Scientist: The target is an SRPBCC family protein: MATVYRDISVEAAAEDVWAALRDPANVAQVFAGVLTEARMENDVRWVTFADGTVIEERVIGVDDAHMRLAYTVGGGRFEHHHATLQVMQDSPQRCRVVWISDFKPDERIQMAEPLTDAGCAALKRNLARR

The starting antibody Fv is: VH: QITLKESGPTLVKPTQTLTLTCTVSGFSLTDNDVNWIRQPPGKALEWLGVIYISGDTKYNAAFMSRLTITKDNSKNQVVLTMNNMDPVDTATYYCARNILLNFQLVFDYWGQGTLVTVSS VL: DIQMTQSPSSLSASVGDRVTITCKASQDIEDFLAWYQQKPGKAPKLLIYDASKRATGVPDRFSGSGYGTDFTFTISSLQPEDIATYFCQQLNSLPFTFGQGTKLEIK

In silico complex, binder last:
């Protein structure tokens, strides 16, 4: 099993960041600059990257008590994939987003790391308070 | 228009440190990773390493003891430093960006390369 | 490290000929394979990714096939401008590794 772990600081209140993240259909706004659109039906979303690539993701759960969203990337390149985004409060006006992805085969780490880094930059930019 | 251009010395003496600069245009180092690759004369290309958007690096284990890759996003520059050069390190050095297509890394744009000769 | 064995090392063909170049990986790399064209004194150019998909702007005469360990690159009808060295690269695992290249000449 390979793991990508990122812990990023966001200049916004934890509640505001979680409000944006907890709606799985809001993913294209949260990741604007990386994603261009998203469509959701039931617990499945199709996210479109700037290069036109479409990825199917299944939302496993939204846990408001822990400010944690879990999802899996379907198809193609992963034998198994599970990822979580969790908001952790630092101060009234700052939080962290912890993004953990576990997957097989281990070699998929070569694409998962740069993709996650692009996503982290987008999260930080788009969810910062004004 | 996307371009990458390698620059630095073309002649280095054995034991010296090589420093090469890759200057990029038409894309941002905050959005793309950059790789270093070399080709010894008459031999296969060798991947040296990558610097990610985050600034984290991965190196080919064969070179990692003497290889450092850094970048300056504001100057659009990626810098390769290789210590303790030897005549076997004579090669054309390239920088290349990668992108993801269908979740596969591809090196879609390469620099023209710079020949570095290591000799007394 | 995954070793890429490319053959032939050189070949000479006439305009209009079908040209075939092969790469063999020492381990299963699925379809994580790219093909490049490099003309003398120029930067390498991506032709094929995912073993079989043409990059944008690449002519239809260039094609690739294969999965696992055995891969083939084909030029269906050789043109004068196709004089170059062609090489494969695996992108399945670090370190990324390359075939030694095939120098293509026209008779």
């Amino acid at each position: 099993m390979a793991t990508v772990y990122r812990d990023i600081s966001v200049e916004a209140a934890a509640e505001d960041v979680w409000a944006a993240l907890r709606d799985p259909a809001n993913v294209a706004q949260v990741f604007a600059g990386v994603l261009t659109e998203a469509r959701m039906e039931n617990d499945v979303r199709w996210v479109t990257f700037a290069d036109g690539t479409v990825i199917e993701e299944r939302v496993i759960g939204v846990d408001d008590a822990h400010m944690r969203l879990a999802y899996t990337v379907g198809g193609g390149r992963f034998e198994h994939h599970h990822a979580t985004l969790q908001v952790m409060q630092d101060s009234p006006q700052r939080c962290r987003v912890v993004w953990i992805s576990d997957f097989k085969p281990d070699e998929r780490i070569q694409m998962a790391e740069p993709l996650t880094d692009a996503g982290c930059a987008a999260l930080k930019r788009n969810l910062a308070r004004r | 228009q996307i371009t990458l251009k390698e620059s630095g010395p073309t002649l280095v003496k054995p034991t010296q440190t090589l420093t090469l600069t890759c200057t990029v245009s038409g894309f941002s180092l905050t959005d793309n990773d950059v790789n270093w690759i070399r080709q010894p004369p008459g031999k296969a290309l060798e991947w040296l390493g990558v610097i990610y958007i985050s600034g984290d690096t991965k190196y080919n284990a064969a070179f990692m003891s003497r290889l450092t890759i850094t970048k300056d996003n504001s100057k659009n520059q990626v810098v390769l430093t290789m210590n303790n050069m030897d005549p076997v390190d004579t090669a054309t050095y390239y920088c290349a960006r990668n992108i993801l297509l269908n979740f596969q890394l591809v090196f879609d744009y390469w620099g023209q390369g710079t020949l570095v000769t290591v000799s007394s | 490290d995954i070793q890429m064995t490319q053959s032939p090392s050189s070949l000479s063909a006439s305009v209009g000929d079908r040209v075939t170049i092969t790469c063999k990986a020492s381990q299963d790399i699925e379809d994580f394979l790219a093909w490049y064209q490099q003309k003398p004194g120029k930067a390498p150019k991506l032709l094929i990714y995912d073993a079989s998909k043409r990059a944008t702007g690449v002519p239809d005469r260039f094609s690739g096939s294969g999965y696992g360990t055995d891969f083939t690159f084909t030029i269906s009808s050789l043109q004068p401008e196709d004089i170059a060295t062609y090489f494969c690269q695996q992108l399945n695992s670090l370190p990324f590794t390359f075939g030694q290249g095939t120098k293509l000449e026209i008779k």

Colleague: Every structure and binding effect here is computed, not measured.

Scientist: Numbering each chain sequentially, does VH D56N with VH F103L weaken the interaction?

Colleague: No, it is predicted to tighten, and this mutant becomes the working design. In CDR-H3, VH L103 keeps the phenylalanine's contacts with target F49, I55 and M111, but gives up R77 and L115. In CDR-H2, VH N56 still grazes target R6 and now also D117. Removing a negative charge near that aspartate may help, but neither swap can be credited alone.

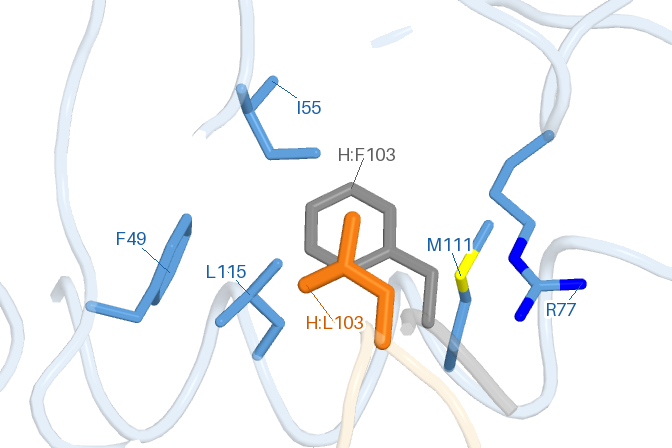
VH F103L beside target F49, I55 and M111, with the old side chain gray, the new one orange and target residues blue. Only one of the repeated predictions is pictured each time, with dashes for its possible hydrogen bonds; the text counts only contacts that most of the models share.

Scientist: Can I order VH L103V with VL E30W and L94S without worrying about losing binding?

Colleague: No, predicted binding drops sharply, and the mutant cannot be placed reliably on the target. The swaps remove the charge that pairs VL E30 with target R108, and shorten both VH L103 and VL L94, which rests against target Q110. Any of these could contribute.

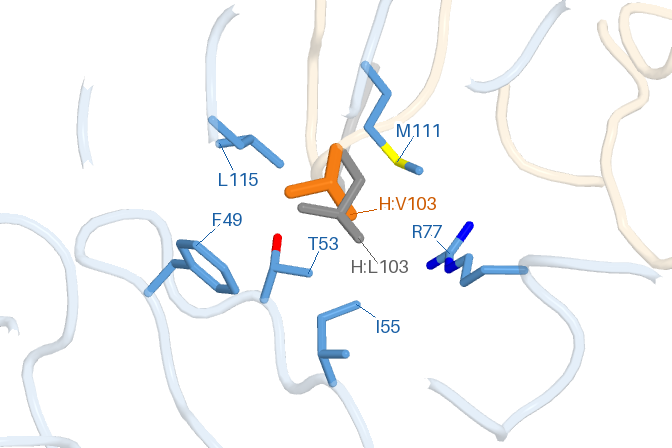
VH L103V with target F49, I55 and M111.

Scientist: What is the impact of VH L105V on binding strength?

Colleague: Predicted strength increases greatly, so the swap is carried forward. This CDR-H3 leucine only brushes target Q110 and P114, and valine adds just a light touch on M111. More happens elsewhere: VL E30 gains a salt bridge to target R77, and VL N92 gains backbone hydrogen bonds to target R108 and Q110. In exchange, VH N102 loses its backbone bond to target R77, VH L103 leaves target M111, and VL N92 leaves target E107. The shorter side chain may let the surrounding loops settle better.

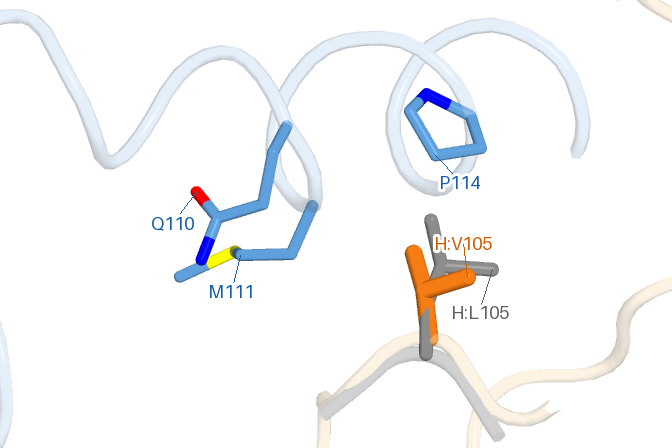
VH L105V with target Q110, M111 and P114.

Scientist: Do VH N102A and L103F with VL E30G weaken the interaction?

Colleague: Yes, severely in the prediction, with no trustworthy bound arrangement. In the working design, VH N102 has a backbone hydrogen bond to target D51, VH L103 lies against target F49, I55 and L115, and VL E30 pairs with target R77 and R108. Glycine cannot keep those salt bridges, though its share of the loss is unknown.

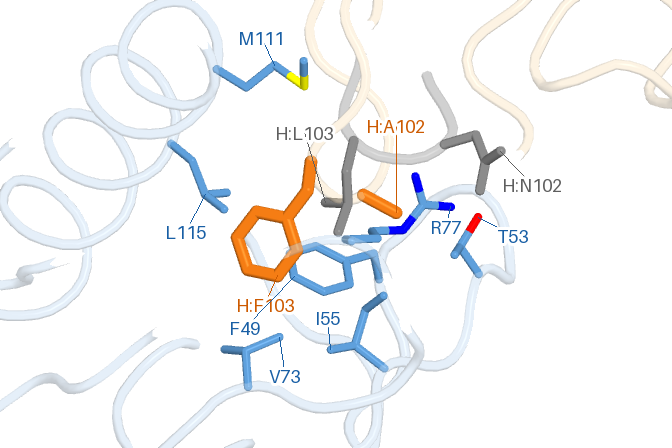
VH L103F and N102A with target F49, T53, I55 and R77.

Scientist: Is VH I53V with VH N102S safe to order?

Colleague: No, binding is expected to drop. VH I53 in CDR-H2 rests on target D117, whereas valine, one carbon smaller, makes no lasting contact. VH S102 keeps the backbone bond to target D51. That suggests lost packing is the cost, but the swaps are not separated.

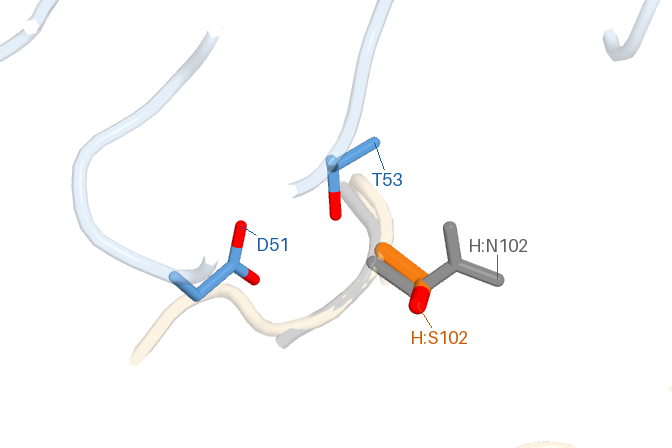
VH N102S with target D51 and T53.

Scientist: How do VH I53R and L103V with VL L91V affect binding strength?

Colleague: Modelled strength decreases. VH R53 reaches target A118 as well as D117, and VL V91 keeps the backbone bond to target Q110. VH D31 even gains a salt bridge to target R125, and VH S54 packs against target D117. However, VH V103 trades target F49 and I55 for M111, and leaving that side of the hydrophobic patch may outweigh the gains.

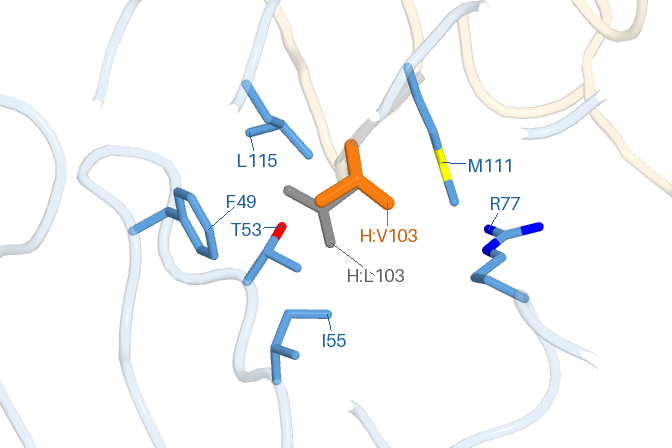
VH L103V with target F49, I55, M111 and L115.

Scientist: Is the interaction weaker with VH L100Y and V105M plus VL F96Y?

Colleague: Yes, it is predicted to be much weaker. VH L100 sits on nonpolar target M111, P114 and L115. Tyrosine keeps only M111 of these, turning to target T53 for packing and a backbone hydrogen bond. VH M105 loses the valine's light contacts, and VL Y96 merely grazes target Q110, where phenylalanine packs. CDR-H2 contacts also rearrange, so the added bulk may disturb the overall fit.

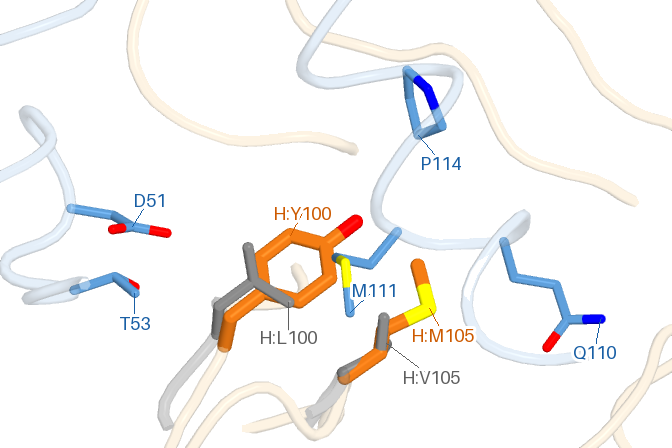
VH L100Y and V105M with target T53, Q110, M111 and P114, the old binder overlaid on the new pose.

Scientist: Can I order VH I53K alone without risking binding?

Colleague: No, predicted binding falls. Lysine lies against target A118 instead of D117, and the binder shifts. New contacts appear, including a hydrogen bond from VH N56 to target D117. But VH Y52 comes off target E113, and the hydrogen bonds from VH S54 to target D117 and VH N102 to target D51 disappear. Isoleucine may help hold the binder in position.

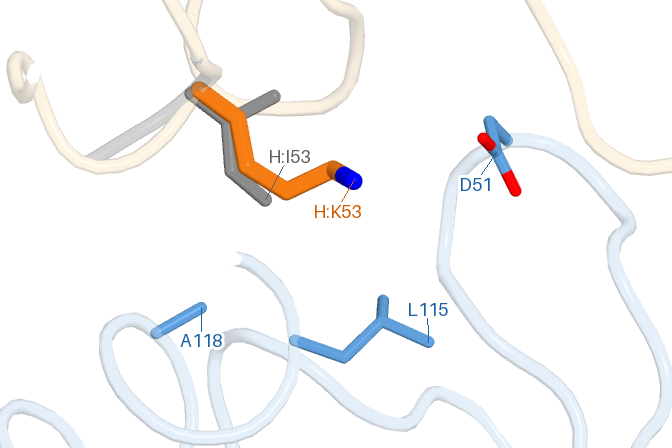
VH I53K with target D51, L115 and A118, the old binder overlaid on the new pose.

Scientist: And what does VH I53A do to binding strength?

Colleague: Computed strength decreases greatly. Alanine loses the packing against target D117 and finds no stable replacement. With the lysine result, this suggests the position needs both reach and a nonpolar surface.

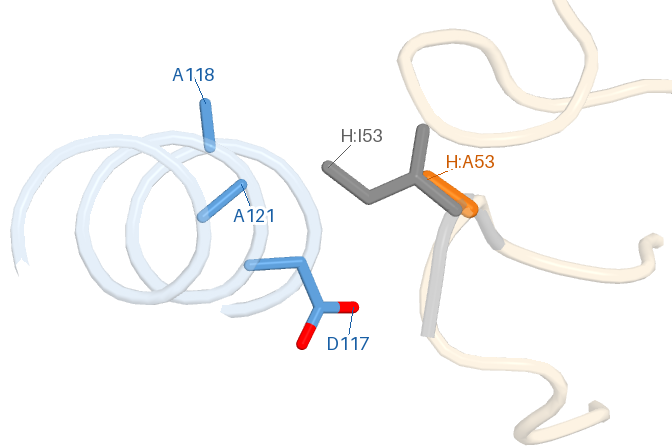
VH I53A with target D117, A118 and A121.

Scientist: Does VL L94D weaken the interaction?

Colleague: Yes, the modelled interaction weakens. Both residues only skim target Q110 from CDR-L3, so the direct contact explains little. Nearby, VL L91 and N92 lose backbone bonds to target Q110 and R108, respectively, and VH L103 leaves target L115. The charge may unsettle the loop, despite gains such as a hydrogen bond from VH Y52 to target E113.

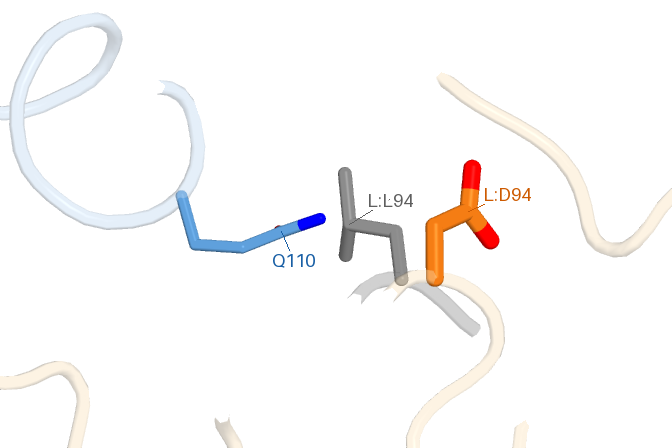
VL L94D with target Q110.

Scientist: Could I order VL N92L and keep binding intact?

Colleague: No, binding is predicted to decline. VL N92 has backbone hydrogen bonds to target R108 and Q110, and further hydrogen bonding to R108. Leucine, which has no polar side-chain group, replaces all this with packing against target E107. CDR-H3 gains contacts with target R77 while CDR-H2 loses some along the helix. This polar spot seems to suit an amide better.

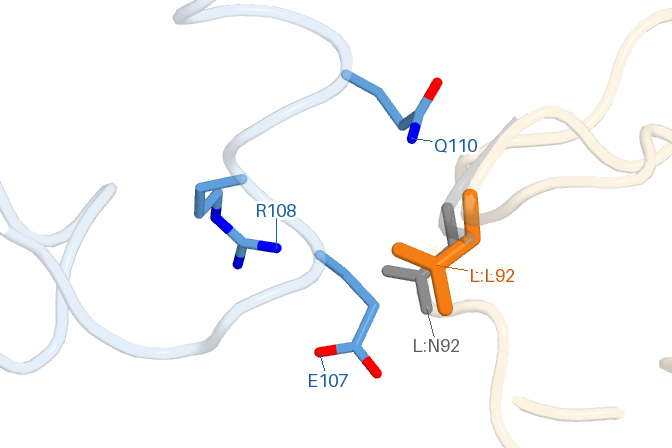
VL N92L with target E107, R108 and Q110.

Scientist: What is the impact of combining VH N102A with VL N92L?

Colleague: Predicted strength decreases steeply, and no dependable complex emerges. Both asparagines make hydrogen bonds in the working design, VH N102 to target D51 and VL N92 to target R108 and Q110. The drop exceeds that of VL N92L alone, suggesting that VH N102A adds harm in this setting.

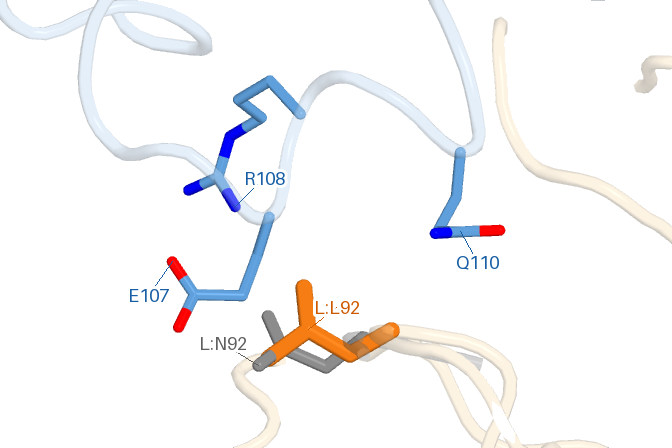
The VL N92L swap of this mutant, with target E107, R108 and Q110.

Scientist: Does VH D33I with VL N92R and S93H loosen the interaction?

Colleague: Yes, by a wide margin in the prediction, leaving the binder's placement uncertain. VH D33 and VL S93 make only glancing contact with target P114 and E107, respectively. Replacing the hydrogen-bonding VL N92 with a positive charge beside target R108 is a plausible cause, though it is not isolated.

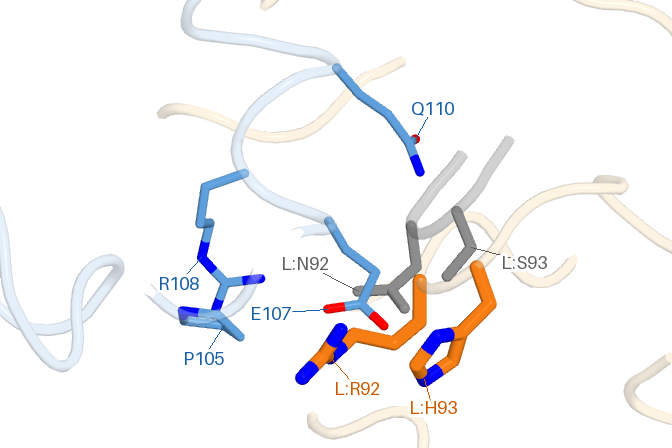
VL N92R and S93H with target P105, E107, R108 and Q110.

Scientist: Can I order VH L103W with VL E30M and D31G without losing binding?

Colleague: Yes, binding is expected to improve, and this becomes the working design. VH W103 keeps the leucine's contacts with target F49, I55 and L115, and extends to V73, R77, F78 and M111. VH N102 also gains backbone bonds to target T53 and R77.

In CDR-L1, the salt bridges from VL E30 to target R77 and R108, and from VL D31 to target R77, are gone. VL M30 just brushes target R108, VL G31 has no persistent contact, and VL F32 leaves target R77. The broad indole ring probably repays those losses by covering the hydrophobic patch, although the swaps come together and share the credit.

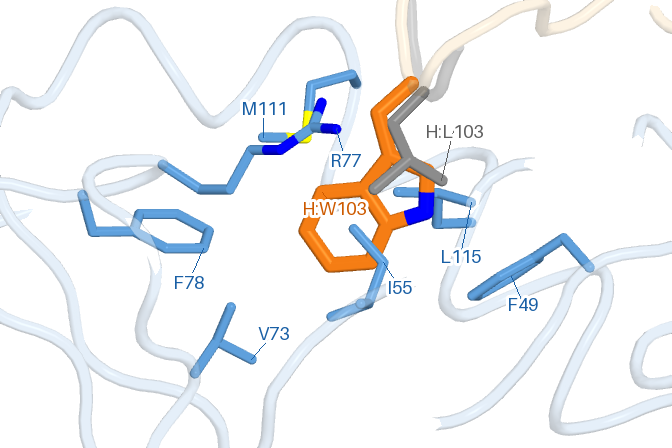
VH L103W with target F49, I55, V73, R77, F78, M111 and L115.

Scientist: How do VH I53Y, S54Y and W103F change binding strength?

Colleague: It decreases greatly in the prediction, without a reliable bound structure. VH I53 fits against target D117 and A118, and the small VH S54 hydrogen-bonds to target D117, so tyrosines may crowd that helix. Phenylalanine also offers the hydrophobic patch less surface than tryptophan. These effects cannot be separated.

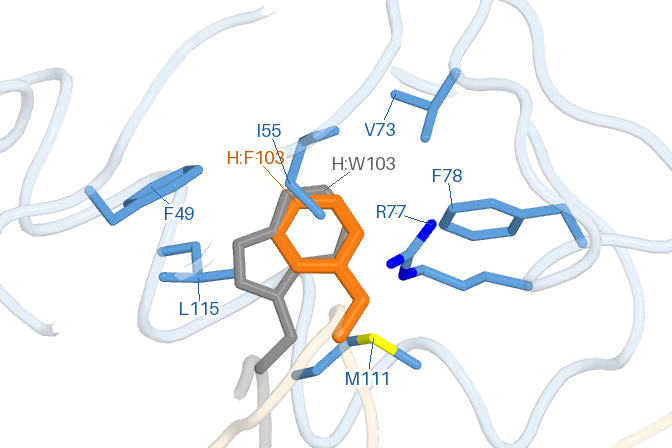
VH W103F with target F49, I55, V73, R77, F78, M111 and L115.

Scientist: Which design ranks best overall?

Colleague: The one carrying VH D56N, F103W and L105V with VL E30M and D31G. It is predicted to bind far better than the start, with a confidently modelled interface.

Its sequence is: VH: QITLKESGPTLVKPTQTLTLTCTVSGFSLTDNDVNWIRQPPGKALEWLGVIYISGNTKYNAAFMSRLTITKDNSKNQVVLTMNNMDPVDTATYYCARNILLNWQVVFDYWGQGTLVTVSS VL: DIQMTQSPSSLSASVGDRVTITCKASQDIMGFLAWYQQKPGKAPKLLIYDASKRATGVPDRFSGSGYGTDFTFTISSLQPEDIATYFCQQLNSLPFTFGQGTKLEIK

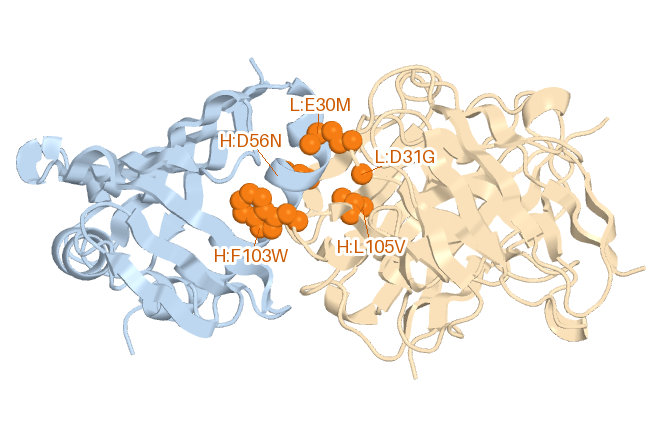
The final complex, with the target pale blue, the binder pale orange and side chains that differ from the start as orange spheres.

Scientist: So what does this target want from a binder?

Colleague: The predictions favor a hydrophobic CDR-H3, with tryptophan at VH 103 covering the patch around target F49, I55 and L115, leucine at VH 100 against target P114 and L115, and a compact valine at VH 105. That valine is the only gain traced to a single swap.

Around this core they favor asparagines, with VH N102 hydrogen-bonding to target D51, T53 and R77, and VL N92 to target R108 and Q110. VL L91, L94 and F96 also gather around target Q110. Along the helix, VH Y52 packs against target E113 and P114, VH K58 pairs with target E113, and the nonpolar VH I53 and small, polar VH S54 meet target D117. The acidic residues at VL 30 and 31 appear dispensable alongside VH W103.

The predictions argue against shrinking or charging VH 53, leucine at VL 92 and aspartate at VL 94. From combined swaps only, they also disfavor valine at VH 103, replacing VH N102 and adding bulk at VH 54 or 100.